# An antibody Fv against a cork oak pentatricopeptide repeat protein

The site on this pentatricopeptide repeat-containing protein from Quercus suber poses a mixed chemical problem. Its helices and loops set oily side chains beside charged ones and exposed backbone, so a binder has to cover the nonpolar surface without leaving buried polar groups unpaired.

Target sequence: MVVKTFLGIHCACVHGGLVSEGKEYFRRMSEEFGITPLIQHHGCMVDLFGRAGLIQEARNLVNSMPMDPDVPVWGALLSGSRMHGNIETREIALIEN

Starting Fv: VH: EVQLQQSGTVLARPGASVKMSCEASGYKFPYTLIHWVKQRPGQGLEWIGAINPYRGKTSYIQKFKGKAKLTAVTSTTSVYMELSSLTNEDSAVYYCTLWSFLKEREYWGQGTLVTVSA VL: EIVLTQSPVTLSVTPGDSVSLSCRASRDVNNYLHWFQQTSHESPRLLIKYASELESGIPSRFSGSGSGTDFTLSINSVETEDFGMYFCQQGYGDPYTFGGGTKLEIK

Every structure here is predicted, and every binding outcome is inferred from those structures, with nothing measured. Numbering runs sequentially along each chain and follows no antibody scheme. A script chooses the substitutions, and each step is compared with the working design, the best so far.

At the start, the heavy CDR-H1 and CDR-H2 loops lie mainly along target Asn63 to Asp68, and CDR-H3 covers the area around target Phe26. The light chain meets target Gln56, Arg59 and Asn60.

## Heavy CDR-H1 and its neighbours

Step 1 is heavy L33Y, and the variant is predicted to bind the target far worse. Heavy Leu33 rests against target Asn63 and Ser64 at the end of a helix. With tyrosine there, no reliable pose emerges, plausibly because the longer, rigid ring does not fit. Leucine stays.

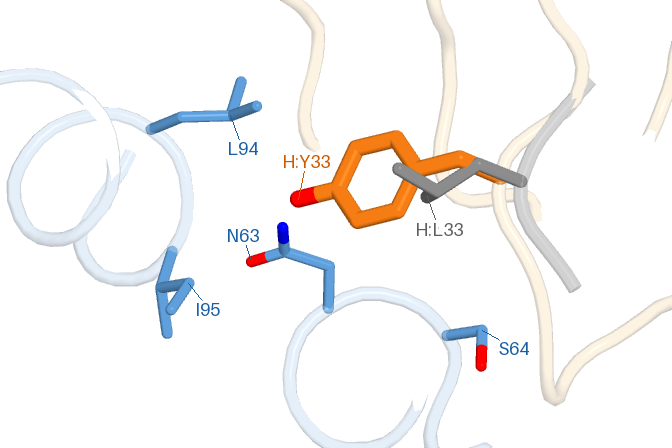
Heavy L33Y laid onto the earlier pose near target Asn63 and Ser64, with the old side chain gray, the new one orange and target residues blue. In every panel, a dashed line is a polar contact in that particular model; only those that persist from model to model count as bonds in the text.

In the step 2 variant, heavy L33A with light Y92L and D94N, modelled recognition of the target is far poorer. Alanine shortens the side chain that meets target Asn63 and Ser64. Light Tyr92 begins with a hydrogen bond from its backbone to target Arg59, while light Asp94 has no steady partner. The variant has no dependable pose, so the cost cannot be assigned, and none of the substitutions is kept.

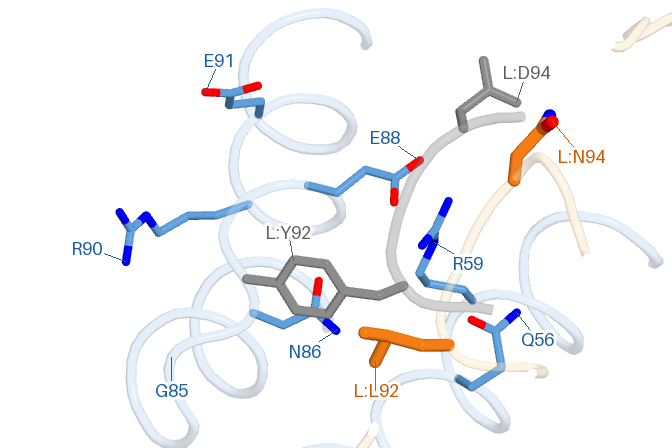
Light Y92L and D94N, with target residues including Gln56, Arg59 and Glu88.

With heavy L102F installed in step 3, the Fv is expected to be a superior binder. Phenylalanine lies against target Phe26 and Arg27, as leucine does at this CDR-H3 position. Meanwhile heavy Tyr31 gains packing against target Phe26 and Leu61 and a hydrogen bond to target His42. The benefit may come from this reseating of CDR-H1 as much as from the broader ring. The variant becomes the working design.

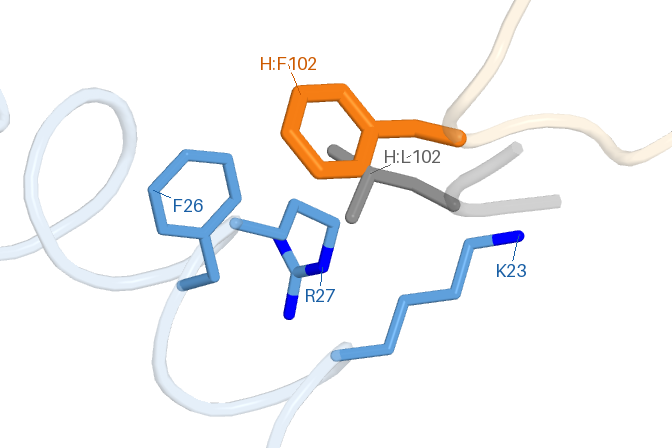
Heavy L102F with target Lys23, Phe26 and Arg27.

Step 4 examines heavy F29I, and computed binding is essentially unaffected. In the working design heavy Phe29 only grazes target Glu31. Isoleucine finds no steady contact, while the backbone of heavy Tyr31 gains a hydrogen bond to target Ser64. A ring brushing a carboxylate probably offers little to lose. The working design is unchanged.

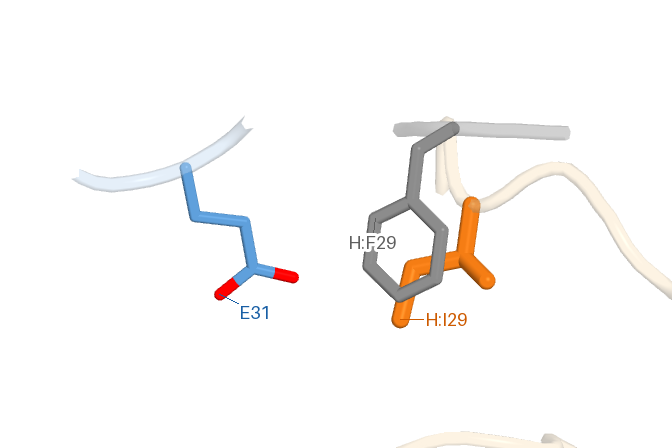
Heavy F29I with target Glu31.

## Light CDR-L3 and heavy CDR-H3

Step 5 brings light Y92F, which is predicted to bind about the same. The backbone hydrogen bond to target Arg59 gives way to glancing contacts with target Gln56, Arg59 and Asn86. Neither that bond nor the tyrosine hydroxyl appears essential, but without a gain, light Tyr92 stays.

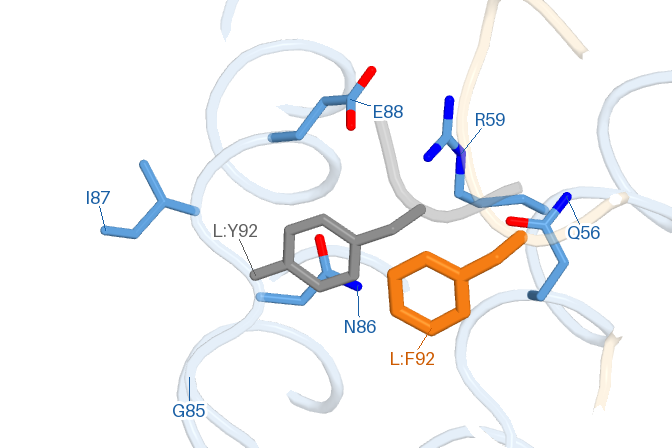
Light Y92F with target residues including Gln56, Arg59 and Asn86.

In the step 6 variant, heavy R55W, F101S and F102E, predicted recognition is far poorer. In the working design, heavy Arg55 lies along target Pro66 and Met67 and forms a salt bridge with target Asp68. Heavy Phe101 meets target Lys23, Phe49 and Leu61, and heavy Phe102 covers target Phe26 and Arg27.

The variant cannot be placed with confidence. Tryptophan cannot form the salt bridge, serine gives up nonpolar surface, and glutamate brings a charge to an aromatic patch. Any of these could be responsible, and all are dropped.

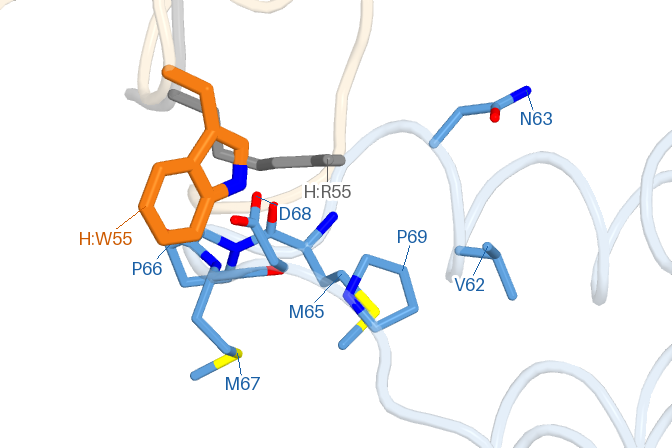
Heavy R55W laid onto the earlier pose, with target residues including Pro66, Met67 and Asp68.

With heavy F102L and K103G and light Y32N installed in step 7, the Fv is expected to be an inferior binder. Heavy Leu102 keeps target Phe26 but loses target Arg27. Light Tyr32 packs against target Gln56, whereas asparagine only skims target Glu57. Heavy position 103 has no steady contact either way, although glycine could loosen the loop. Thinner packing and added flexibility are both plausible causes, and the set is discarded.

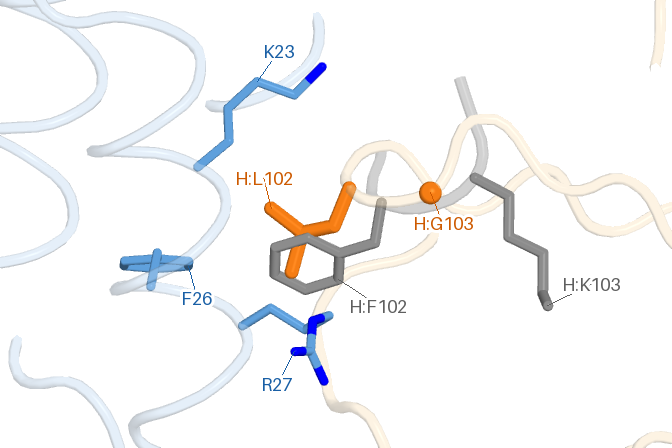
Heavy F102L and K103G with target Lys23, Phe26 and Arg27.

## The light-chain edge and heavy CDR-H2

Step 8 examines light Y50W, and modelled binding is little changed. Both rings at this CDR-L2 position make only faint contact with target Glu57, so the extra surface of tryptophan seems to go unused. Tyrosine is retained.

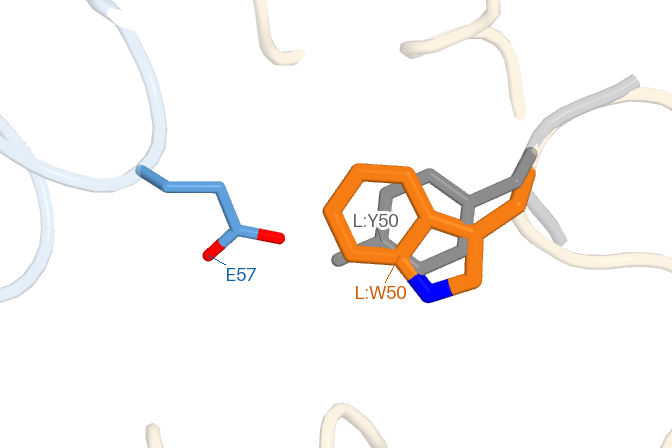
Light Y50W near target Glu57, with the old binder laid onto the new pose.

Step 9 combines heavy N52L and R55K with light Y50L, and the variant is predicted to bind far worse. Heavy Asn52 hydrogen-bonds to the backbone of target Asn63, Ser64 and Met65, which a leucine side chain cannot do. Lysine keeps the charge of heavy Arg55 but lacks its flat, branched end, and light Tyr50 has only its marginal contact to lose. No trustworthy pose results. The heavy substitutions are the likelier causes, though neither is isolated, and nothing is carried forward.

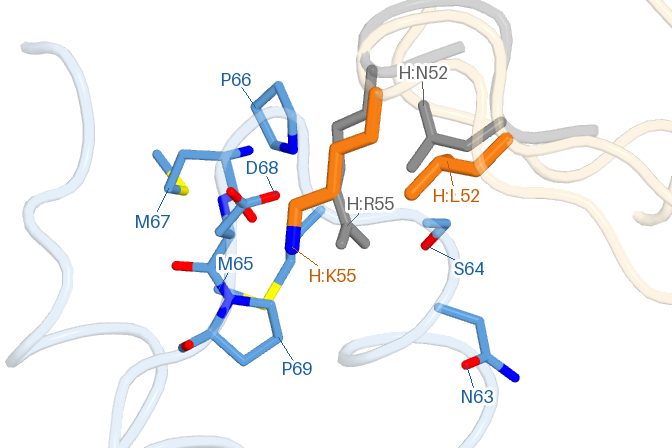
Heavy R55K and N52L laid onto the earlier pose, with target Asn63 through Pro69.

In the light Y96P variant of step 10, computed recognition is intact. Light Tyr96 by now only brushes target Gln56 and Asn60, and proline makes no lasting contact. Light Tyr92 gains packing against target Gln56, while heavy Leu33 loses its packing against target Asn63 and Ser64. These shifts may offset each other. The working design stands.

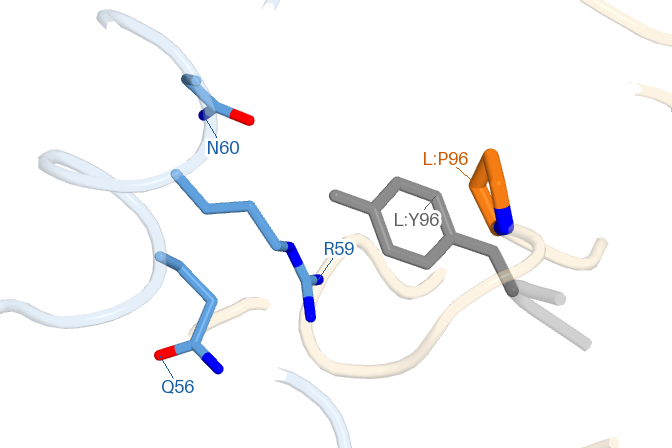
Light Y96P with target Gln56, Arg59 and Asn60.

## Within heavy CDR-H1 and light CDR-L3

With heavy T32V and F102L and light P95T installed in step 11, the Fv is expected to be a superior binder. Heavy Val32, like threonine, only grazes target Ser64, and light position 95 has no steady contact before or after. Heavy Leu102 keeps target Phe26 and Arg27 and adds target Lys23. The backbone of light Gly93 gains a hydrogen bond to target Gln56.

Removing proline may let CDR-L3 adjust, and valine may change how CDR-H1 sits, but no single substitution can be credited. Since heavy F102L also appears in step 7, the accompanying substitutions probably decide the difference. All three enter the working design.

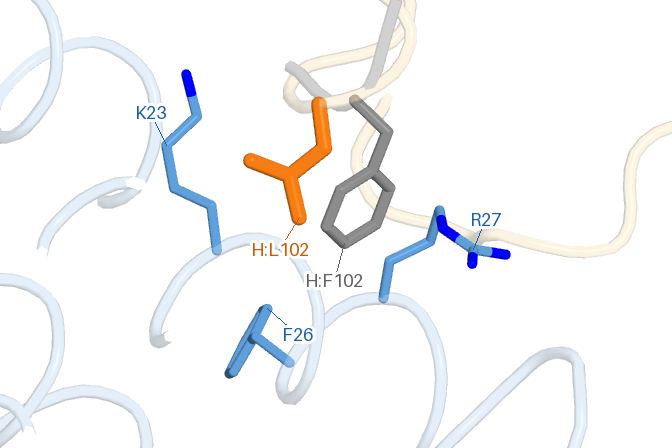
Heavy F102L with target Lys23, Phe26 and Arg27.

Step 12 examines heavy L33Y in this new background, and predicted binding is greatly diminished. Where leucine packs against target Asn63 and Ser64, tyrosine hardly meets them. Heavy Arg55 also loses its packing against target Pro69, as does heavy Trp99 against target Asn60. A larger residue making less contact suggests that it props the surfaces apart, consistent with step 1. Leucine stays.

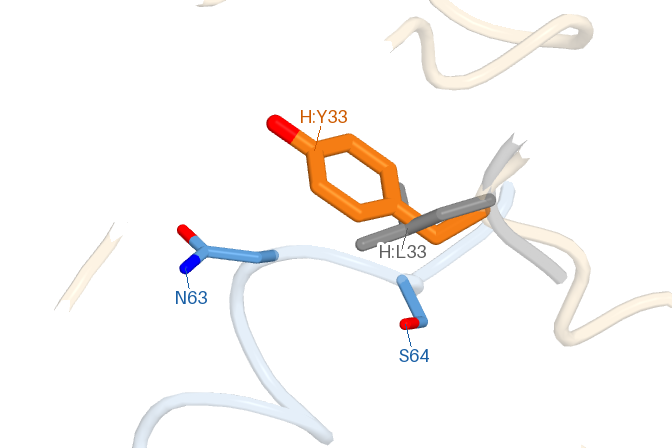
Heavy L33Y with target Asn63 and Ser64.

Step 13 is light G93T, and the variant is predicted to bind about the same. The glycine backbone bond to target Gln56 is replaced by threonine packing against target Glu88, and the backbone of light Tyr92 bonds to target Arg59. This loop seems to have several comparable arrangements. Glycine is retained.

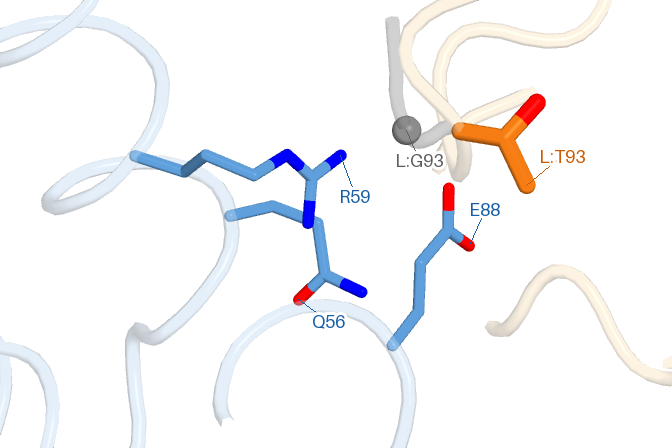
Light G93T with target Gln56, Arg59 and Glu88.

## Around target Asn60 to Met65

In the heavy F101Y variant of step 14, modelled recognition is about as before. Phenylalanine contacts target Phe49, Asn60 and Leu61, while tyrosine sits against target Asn60 and Ser64, perhaps because its hydroxyl prefers polar surroundings. Heavy Pro30 gains target Phe26 and His42, and heavy Tyr31 bonds backbone to backbone with target Ser64. In exchange, heavy Tyr31, Leu33 and Trp99 lose packing against target Pro66, Asn63 and Asn60, respectively. The trade appears even, and phenylalanine stays.

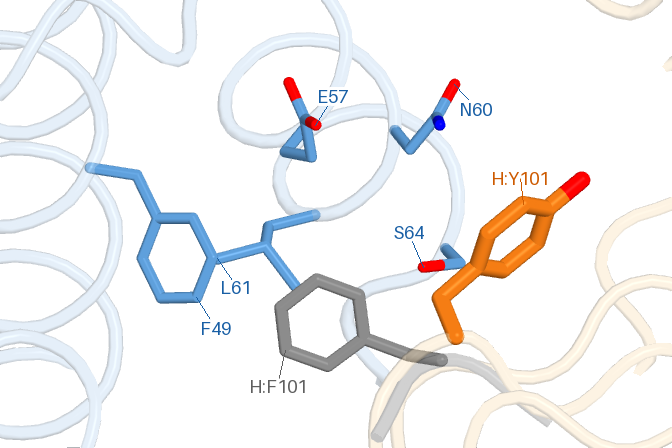
Heavy F101Y with target residues including Phe49, Asn60, Leu61 and Ser64.

With heavy F29P and N52V and light Y96A installed in step 15, the Fv is expected to be a far inferior binder. Proline loses the packing that heavy Phe29 now has against target Phe26 and Glu31, and light Ala96 loses the faint contacts of tyrosine. Heavy Val52 merely skims target Asn63 to Met65, where asparagine makes hydrogen bonds to the backbone.

Heavy Leu33 also loses its packing, and heavy Arg55 leaves target Pro69. New hydrogen bonds, from heavy Arg55 to the backbone of target Met65 and from light Tyr50 to target Asn60, evidently do not compensate. As in step 9, replacing heavy Asn52 is a likely but unproven cause. The set is dropped.

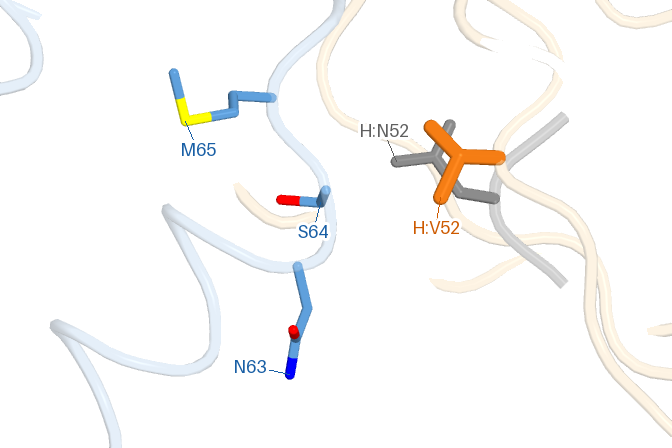
Heavy N52V with target Asn63, Ser64 and Met65.

## The whole interface

The best design overall is the one from step 11: VH: EVQLQQSGTVLARPGASVKMSCEASGYKFPYVLIHWVKQRPGQGLEWIGAINPYRGKTSYIQKFKGKAKLTAVTSTTSVYMELSSLTNEDSAVYYCTLWSFLKEREYWGQGTLVTVSA VL: EIVLTQSPVTLSVTPGDSVSLSCRASRDVNNYLHWFQQTSHESPRLLIKYASELESGIPSRFSGSGSGTDFTLSINSVETEDFGMYFCQQGYGDTYTFGGGTKLEIK

It is predicted to bind far better than the start, with moderate confidence in the modelled interface. Because heavy position 102 has returned to leucine, only heavy T32V and light P95T distinguish it from the start. Neither makes substantial target contact, so the pair probably acts through loop shape.

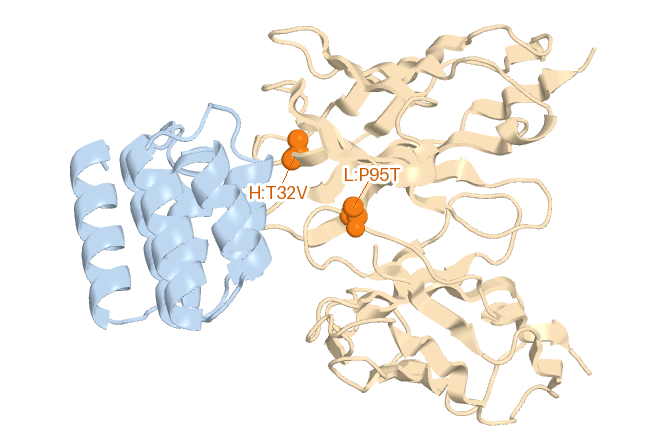
The final complex, with the target pale blue, the binder pale orange and the side chains changed by heavy T32V and light P95T as orange spheres.

The predictions favor a binder led by its heavy chain. The nonpolar surface around target Phe26, Phe49 and Leu61 suits aromatic or aliphatic partners: heavy Tyr31, which also hydrogen-bonds to target His42, phenylalanine or tyrosine at heavy 101, and leucine or phenylalanine at heavy 102. Along target Asn63 to Pro69, they favor leucine at heavy 33, the amide of heavy Asn52 against the backbone, and heavy Arg55 paired with target Asp68. Further modelled salt bridges join heavy Lys103, heavy Glu104 and light Asp94 to target Glu31, Lys23 and Arg59, respectively, though none is tested alone.

Light positions 50, 92, 93 and 96 tolerate the single substitutions tried, without predicted gain, while heavy Val32 and light Thr95 are worth keeping together. The clearest thing to avoid is a bulky ring such as tyrosine at heavy 33. On the weaker evidence of combined substitutions, the predictions also disfavor nonpolar residues at heavy 52, replacing heavy Arg55, and small polar or charged residues at heavy 101 and 102.